# A nanobody against a PilT protein-like protein

The starting design was a nanobody modelled against a PilT protein-like protein from Methanospirillum. Its three binding loops, CDR1 to CDR3, lay across a helical surface and an adjoining loop and strand. All structures and binding outcomes described here were computed, and none was measured.

Target sequence: MNYLFDTHALITLFHNEPGHEIVQSIFEEIENGKADGFISTVTLTELKYLYFKRFGEDESEKRLHPILTSNLTIIPVTISIALSAGSIKKAGISLADAIIASTAREIQAVVVTGDTHFSEMGIEMKKYM

Starting nanobody: ELQLVESGGGLVQAGGSLTVSCAASGDTISKYSLGWSRQAPGKERELVAEINSQGYAYYADTVKGRFTISRDNAKNTLYLQMNSLKPEDTAMYYCAAKKVFGILSKIHWGQGTQVTVSG

Computed backbone of the complex, before any changes:
Amino acid sequence: MNYLFDTHALITLFHNEPGHEIVQSIFEEIENGKADGFISTVTLTELKYLYFKRFGEDESEKRLHPILTSNLTIIPVTISIALSAGSIKKAGISLADAIIASTAREIQAVVVTGDTHFSEMGIEMKKYM
Amino acid sequence: ELQLVESGGGLVQAGGSLTVSCAASGDTISKYSLGWSRQAPGKERELVAEINSQGYAYYADTVKGRFTISRDNAKNTLYLQMNSLKPEDTAMYYCAAKKVFGILSKIHWGQGTQVTVSG
């Protein structure tokens, strides 16, 4: 099973927001070797923006450190993913979500998210809230 | 079960260089995020550097530009190249391995290798 985490799923886990237990259980599957975990580089952009905006450069770097040095597989936005995301993008869907949906399709992943938009894009999802 | 053994520590003059190594057995390091931490006498253990399975490395501010972490998955070994050493770098150096964020599994630690910087 391949799991692709969106930005909100990571925030939910790290900040103990409602639904964090479900996100934690998926990470436990990954640590047990029952699944593989992925994030997109676009998710790094979104996390950096949120942490930088709230806390500044030094604190944002410290908060990103555990994600960057984890053994989650980080998927870049390749030409293939970027072009496919362009075909998925429409009004009401953020560019970041289109990129995540495109990435999930390419790696055959279930998106871990609190949002229902991914099923509308034809992407299997694991909802935590 | 993963076991970690450090080596390569010793006495070195300030400004000098040293490479410490961490040999792993019982499992492959390719499954792990790896790191080096150090503990000076009377101080808490502090993170020095980490490296993920894709080769992305993070360094503490106190060692940036002087230390290089690397991994050789074929030899099942982690390295720390330490250049421009300072007396403040004197510590017991420990290697560590963890999966993802260590939610289920604890961090695996070696026994340490002493690095002493004189001058």

Residues are numbered sequentially along each chain, without an antibody numbering scheme. In CDR3, binder F101 sat among target L13, F14, F27, P66, I67 and S70, a largely hydrophobic patch, with binder V100 alongside. CDR1 and CDR2 followed the target from H65 to I74, making several hydrogen bonds to its backbone, and framework K64 formed a salt bridge with target E61. This nanobody served as the first working design.

## The target's helix end and hydrophobic patch

The first variant combined S33P and E50R. Binder S33 had hydrogen-bonded to the backbone of target T69, and binder E50 to target H65 and T69. The pair was predicted to impair binding and was dropped. No reliable pose emerged, but proline lacks serine's hydroxyl and arginine reverses glutamate's charge, so either could have disrupted these bonds.

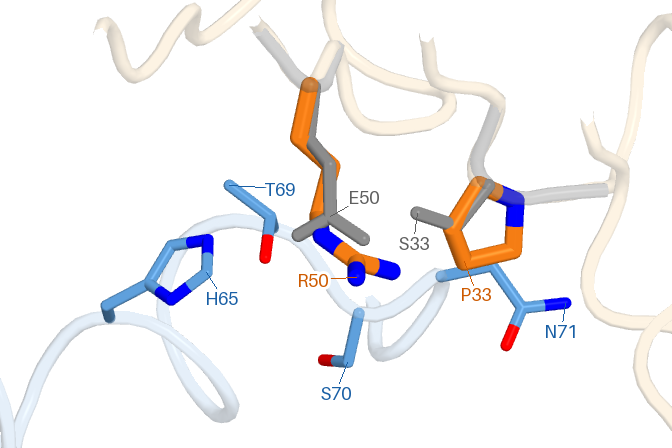
S33P and E50R are overlaid on the earlier pose near target H65 and T69, with old side chains gray, new ones orange and target residues blue. Dashes in these pictures mark polar contacts in a single prediction; the text counts only contacts that most of the models share.

Next came V100M, I103T and L104S. Binder V100 had rested against target F27, I30 and E31, whereas binder L104 only grazed the surface and I103 made no lasting contact. This variant ranked higher and became the working design. M100 touched target F27, E31, N71 and L72, while binder T103 stayed free and S104 brushed target Q24. Flexible methionine may have fitted the patch better, although its contribution was not isolated.

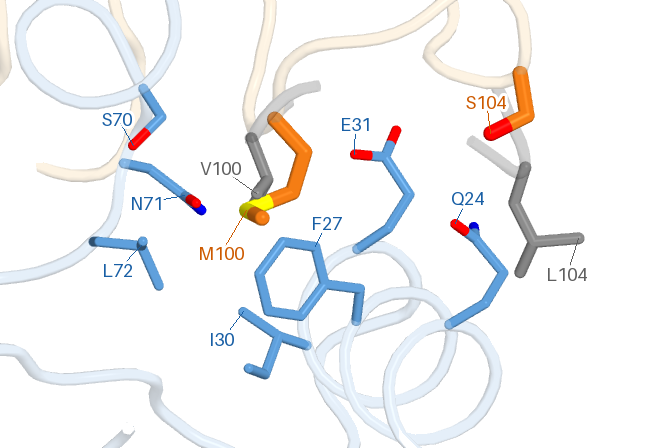
V100M and L104S are shown with target Q24, F27, E31, N71 and L72.

## CDR2 along the target's helix and strand

N52S, K98V and S104T were tried together. Binder N52 had hydrogen-bonded to the backbone of target L68, and the other two residues made only glancing contacts. The variant came out far behind in the prediction. Its placement was uncertain, but serine may have been too short to preserve that bond.

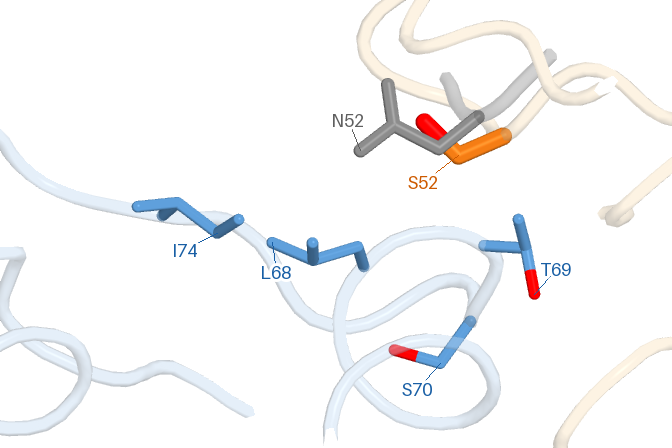
N52S appears beside target L68, T69 and S70.

Y58R replaced a ring lying against target H65, while S104L restored the original leucine near target Q24. Together they were expected to hurt binding severely. The model could not settle on a pose. One possibility is that flexible, charged arginine was a poor substitute for a flat ring against histidine.

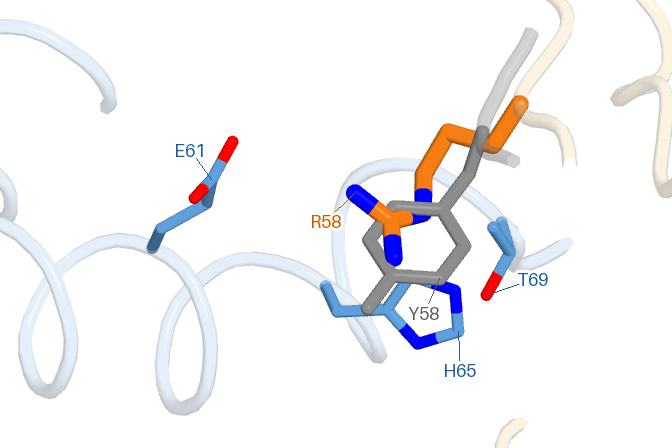
Y58R is drawn with target E61, H65 and T69.

Another variant carried N52Y, Y58N and F101Y. The old residues had contacted target L68 and T69, target H65, and the hydrophobic patch, respectively. It ranked far lower, with no dependable structure. Crowding at binder position 52, the loss of a ring at 58 and burial of a hydroxyl at 101 were all plausible costs.

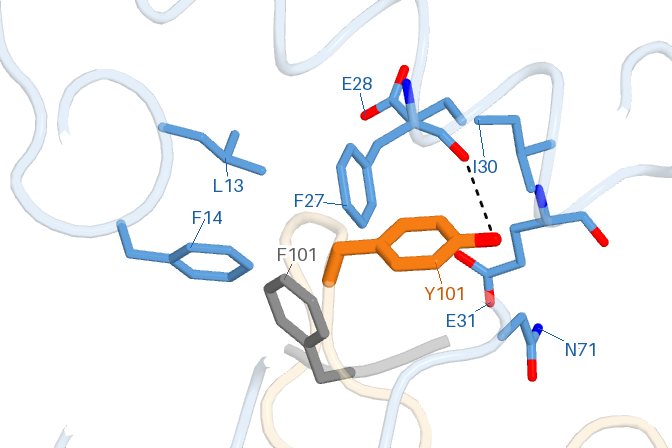
F101Y is shown among target L13, F14 and F27.

Y56H, K99V and S104D followed. Binder Y56 had leaned on target L68, the backbone of binder K99 had bonded to target N71, and binder S104 had skimmed target Q24. By the model, this variant was much less likely to bind. Its contacts remained unresolved, though histidine offers leucine less hydrophobic surface, and branched valine might have shifted the CDR3 backbone.

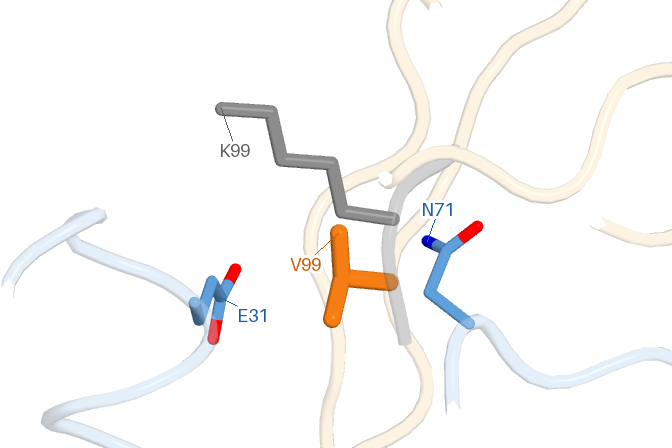
K99V appears with target E31 and N71.

S33Y, Q54L and K99L altered residues that had hydrogen-bonded to the target backbone at T69, I74 and N71, respectively. The combination was predicted to impair binding greatly and could not be placed with confidence. Leucine cannot reproduce glutamine's side-chain hydrogen bonds, and tyrosine may have been too bulky for serine's space.

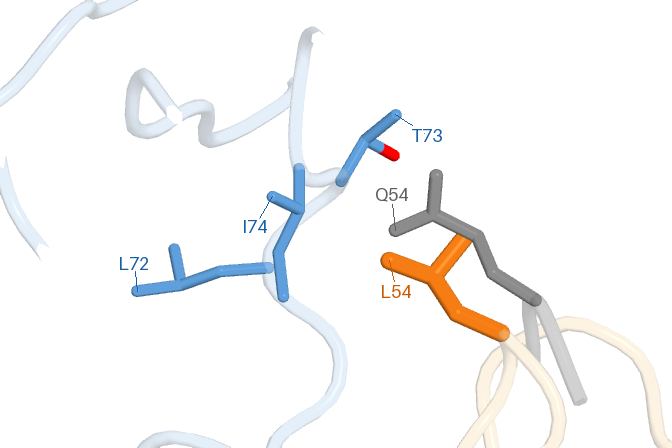
Q54L is shown next to target L72, T73 and I74.

## Around the target's loop

M100I was paired with S105E. Binder M100 had touched target F27, E31, N71 and L72, while binder S105 just reached target E31. The pair came out behind in the prediction. Without a trustworthy pose the cause stayed open, but the new glutamate may have been repelled by target E31, so the result said little about isoleucine alone.

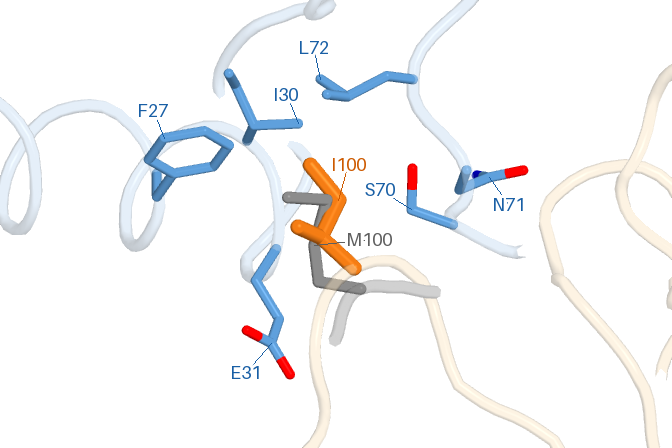
M100I is drawn among target F27, E31, N71 and L72.

Q54S and Y56R changed the glutamine lying along target T73 and I74 and the tyrosine covering target L68. This variant ranked far below the working design, and its position on the target was unclear. Serine may have fallen short of the strand, while arginine would have brought a charge beside a hydrophobic side chain.

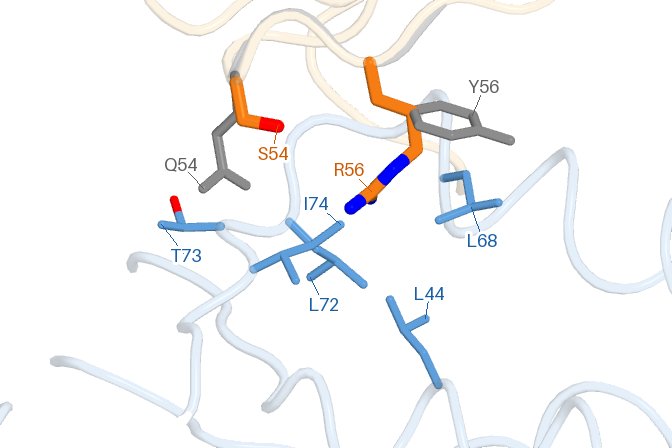
Q54S and Y56R are overlaid on the earlier pose beside target L68, T73 and I74.

S33A removed the hydroxyl bonded to target T69, and M100F put a ring in place of the methionine beside target F27 and L72. Predicted binding was essentially unchanged, so the working design stood. A33 touched target S70, while F100 met target F27 and E31 and bonded through its backbone to target N71. Either both replacements were tolerated or their effects cancelled.

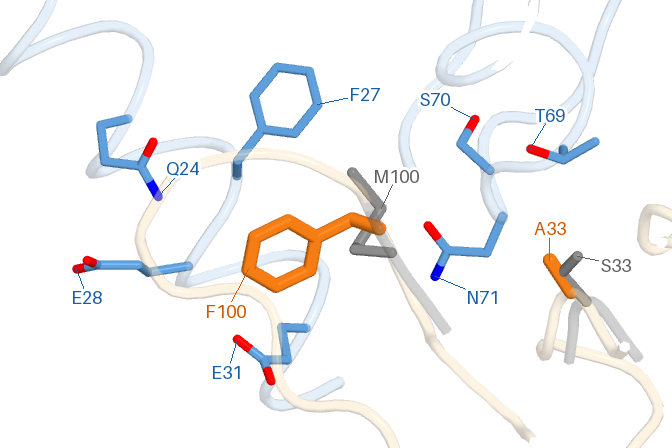
S33A and M100F appear with target F27, E31, T69, S70 and N71.

In the next variant, K31R changed a lysine in faint contact with target D36 and N71, and F101W enlarged the ring in the hydrophobic patch. These replacements were expected to hurt binding. No firm pose was obtained, but tryptophan may have been too large for the space that phenylalanine filled.

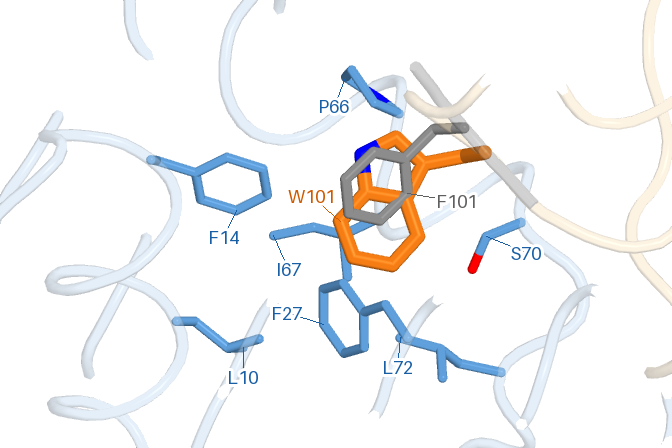
F101W is shown with target F14, F27, P66 and I67.

I29F and S53R changed two binder residues that had made no consistent contact with the target. The variant came out ahead in the prediction, and both replacements joined the working design. R53 lay against target N71 and hydrogen-bonded to its backbone and to target T73. F29 remained out of contact, and binder S33 lost its packing against target S70. Arginine's long reach offered the likeliest explanation, although F29 might have influenced the shape of CDR1.

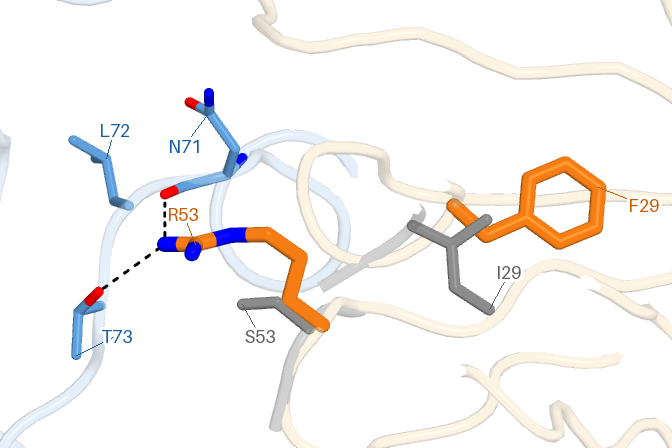
S53R and I29F are drawn with target N71, L72 and T73.

## CDR3 and its neighbours

M100W, F101H and S105G were introduced together. Binder M100 had spanned target F27, E31, N71 and L72, binder F101 had occupied the hydrophobic patch, and binder S105 had no regular partner. The variant ranked lower. W100 reached target F14, F27, E31 and S70, and G105 grazed target E31, but H101 held no stable contact. The added tryptophan apparently failed to make up for exchanging phenylalanine for a smaller, more polar ring.

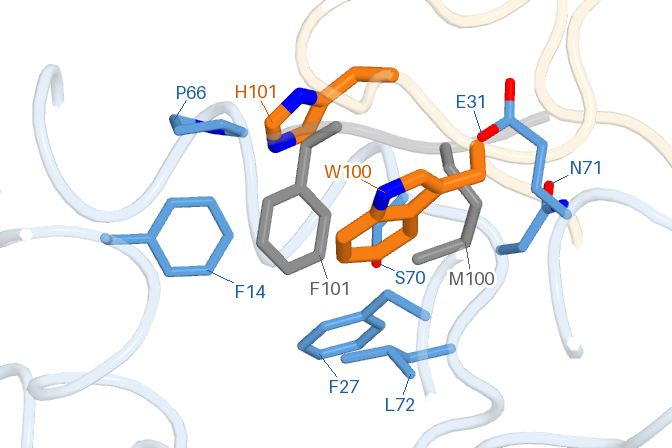
M100W and F101H appear among target F14, F27, E31 and S70.

F101T, G102R and S105A again changed the ring in the patch, along with a glycine just touching target Q24 and an unengaged serine. The model made this variant less likely to bind. R102 rested on target L13 and F14 and hydrogen-bonded to target N16 and the L13 backbone. However, T101 only brushed target E31, and A105 stayed free. The lost aromatic packing probably outweighed the new contacts.

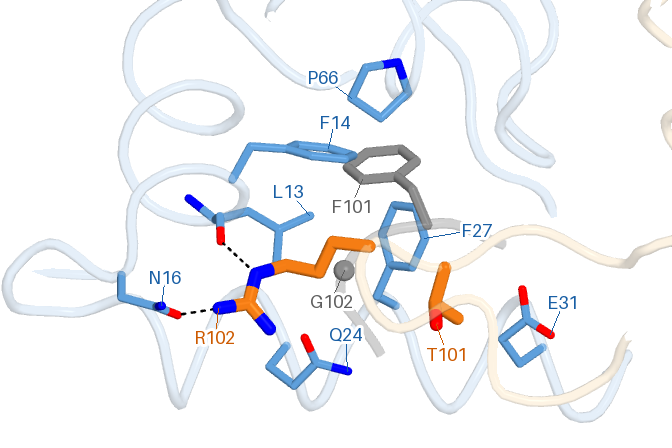
F101T and G102R are shown with target L13, F14, N16, F27 and E31.

E50T, M100L and F101W altered the glutamate bonded to target H65 and T69 and both hydrophobic residues against target F27. They were predicted to impair binding sharply, and no convincing complex resulted. Shortened reach at binder position 50 may have compounded a poor fit of tryptophan at 101.

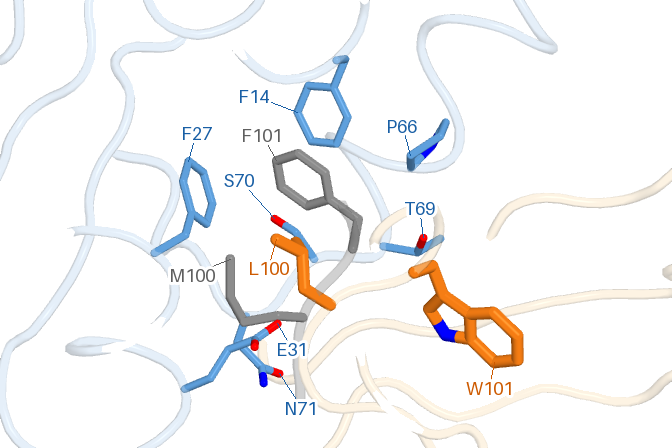
M100L and F101W are drawn near target F14, F27, P66 and S70.

S33T was then combined with M100I. Binder S33 had bonded to the backbone of target T69, and binder M100 still lay against target F27, E31, N71 and L72. The pair was predicted to improve binding greatly and was carried forward. T33 kept the hydrogen bond and added packing against target T69. I100 settled against target T69 and S70 and formed a backbone-to-backbone hydrogen bond with target N71.

Elsewhere, binder R53 gained a bond to the backbone of target L72, binder K99 formed a salt bridge with target E31, and the backbone of binder F101 bonded to target Q24. Threonine and isoleucine both branch close to the main chain and may have favored a better seating of the loops. M100I had ranked lower alongside S105E in an earlier design, so its value probably depended on the accompanying residues.

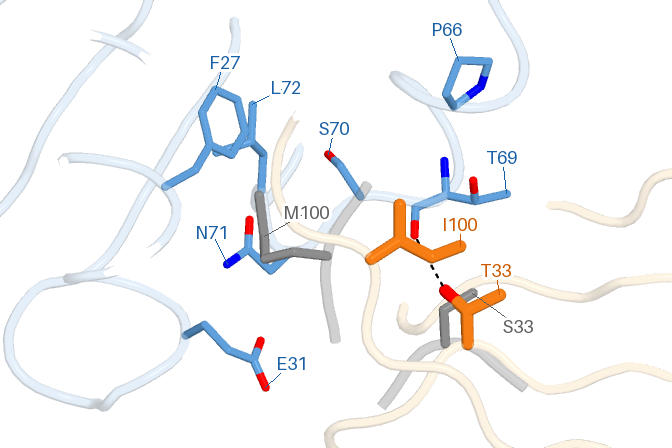
S33T and M100I appear beside target T69, S70 and N71.

Q54A and G102F changed the glutamine bonded to the backbone of target I74 and a glycine lightly touching target L13, F14, Q24 and F27. This variant fell far behind in the prediction, leaving its pose in doubt. Alanine would have given up the side-chain bond to the strand, and phenylalanine may have crowded or distorted CDR3.

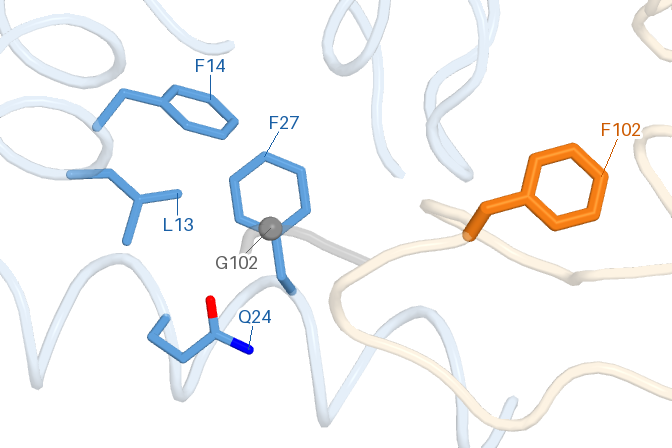
G102F is overlaid on the earlier pose near target L13, F14, Q24 and F27.

## The interface as a whole

The best design carried I29F, S33T, S53R, V100I, I103T and L104S. It ranked far above the starting nanobody, and its interface was predicted with confidence.

Final nanobody: ELQLVESGGGLVQAGGSLTVSCAASGDTFSKYTLGWSRQAPGKERELVAEINRQGYAYYADTVKGRFTISRDNAKNTLYLQMNSLKPEDTAMYYCAAKKIFGTSSKIHWGQGTQVTVSG

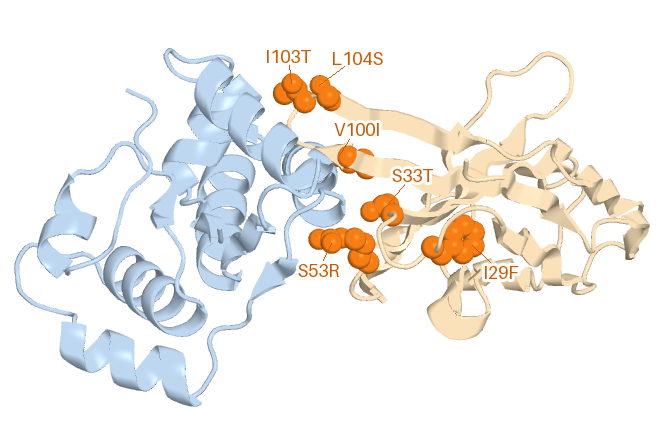
The whole complex is shown with the target pale blue, the binder pale orange and side chains that differ from the start as orange spheres.

CDR3 now sat differently. Binder F101 lay against target F27, E28 and E31, while binder T103, once free, covered target L13 and F14. Both T103 and binder S104 hydrogen-bonded to target Q24.

Because every variant combined replacements, preferences at single positions remain inferences. The predictions favored a binder that hydrogen-bonded to the target's backbone from L68 to I74, using a small residue at 33, preferably threonine, with asparagine at 52, a long arginine at 53 and glutamine at 54. Beside them, binder E50 supplied a polar partner for target H65, and tyrosines at binder positions 56 and 58 covered target L68 and H65. In CDR3, the favored arrangement had lysine at 99 opposite target E31, a hydrophobic residue at 100, best as isoleucine paired with T33, phenylalanine at 101, glycine at 102 and small polar residues at 103 and 104.

The predictions disfavored variants that put proline or a bulky ring at binder position 33, shortened the hydrogen-bonding side chains of CDR2, replaced its contacting tyrosines, or added acidic residues at 104 or 105. Every variant that replaced binder F101 ranked lower, even when another aromatic ring took its place.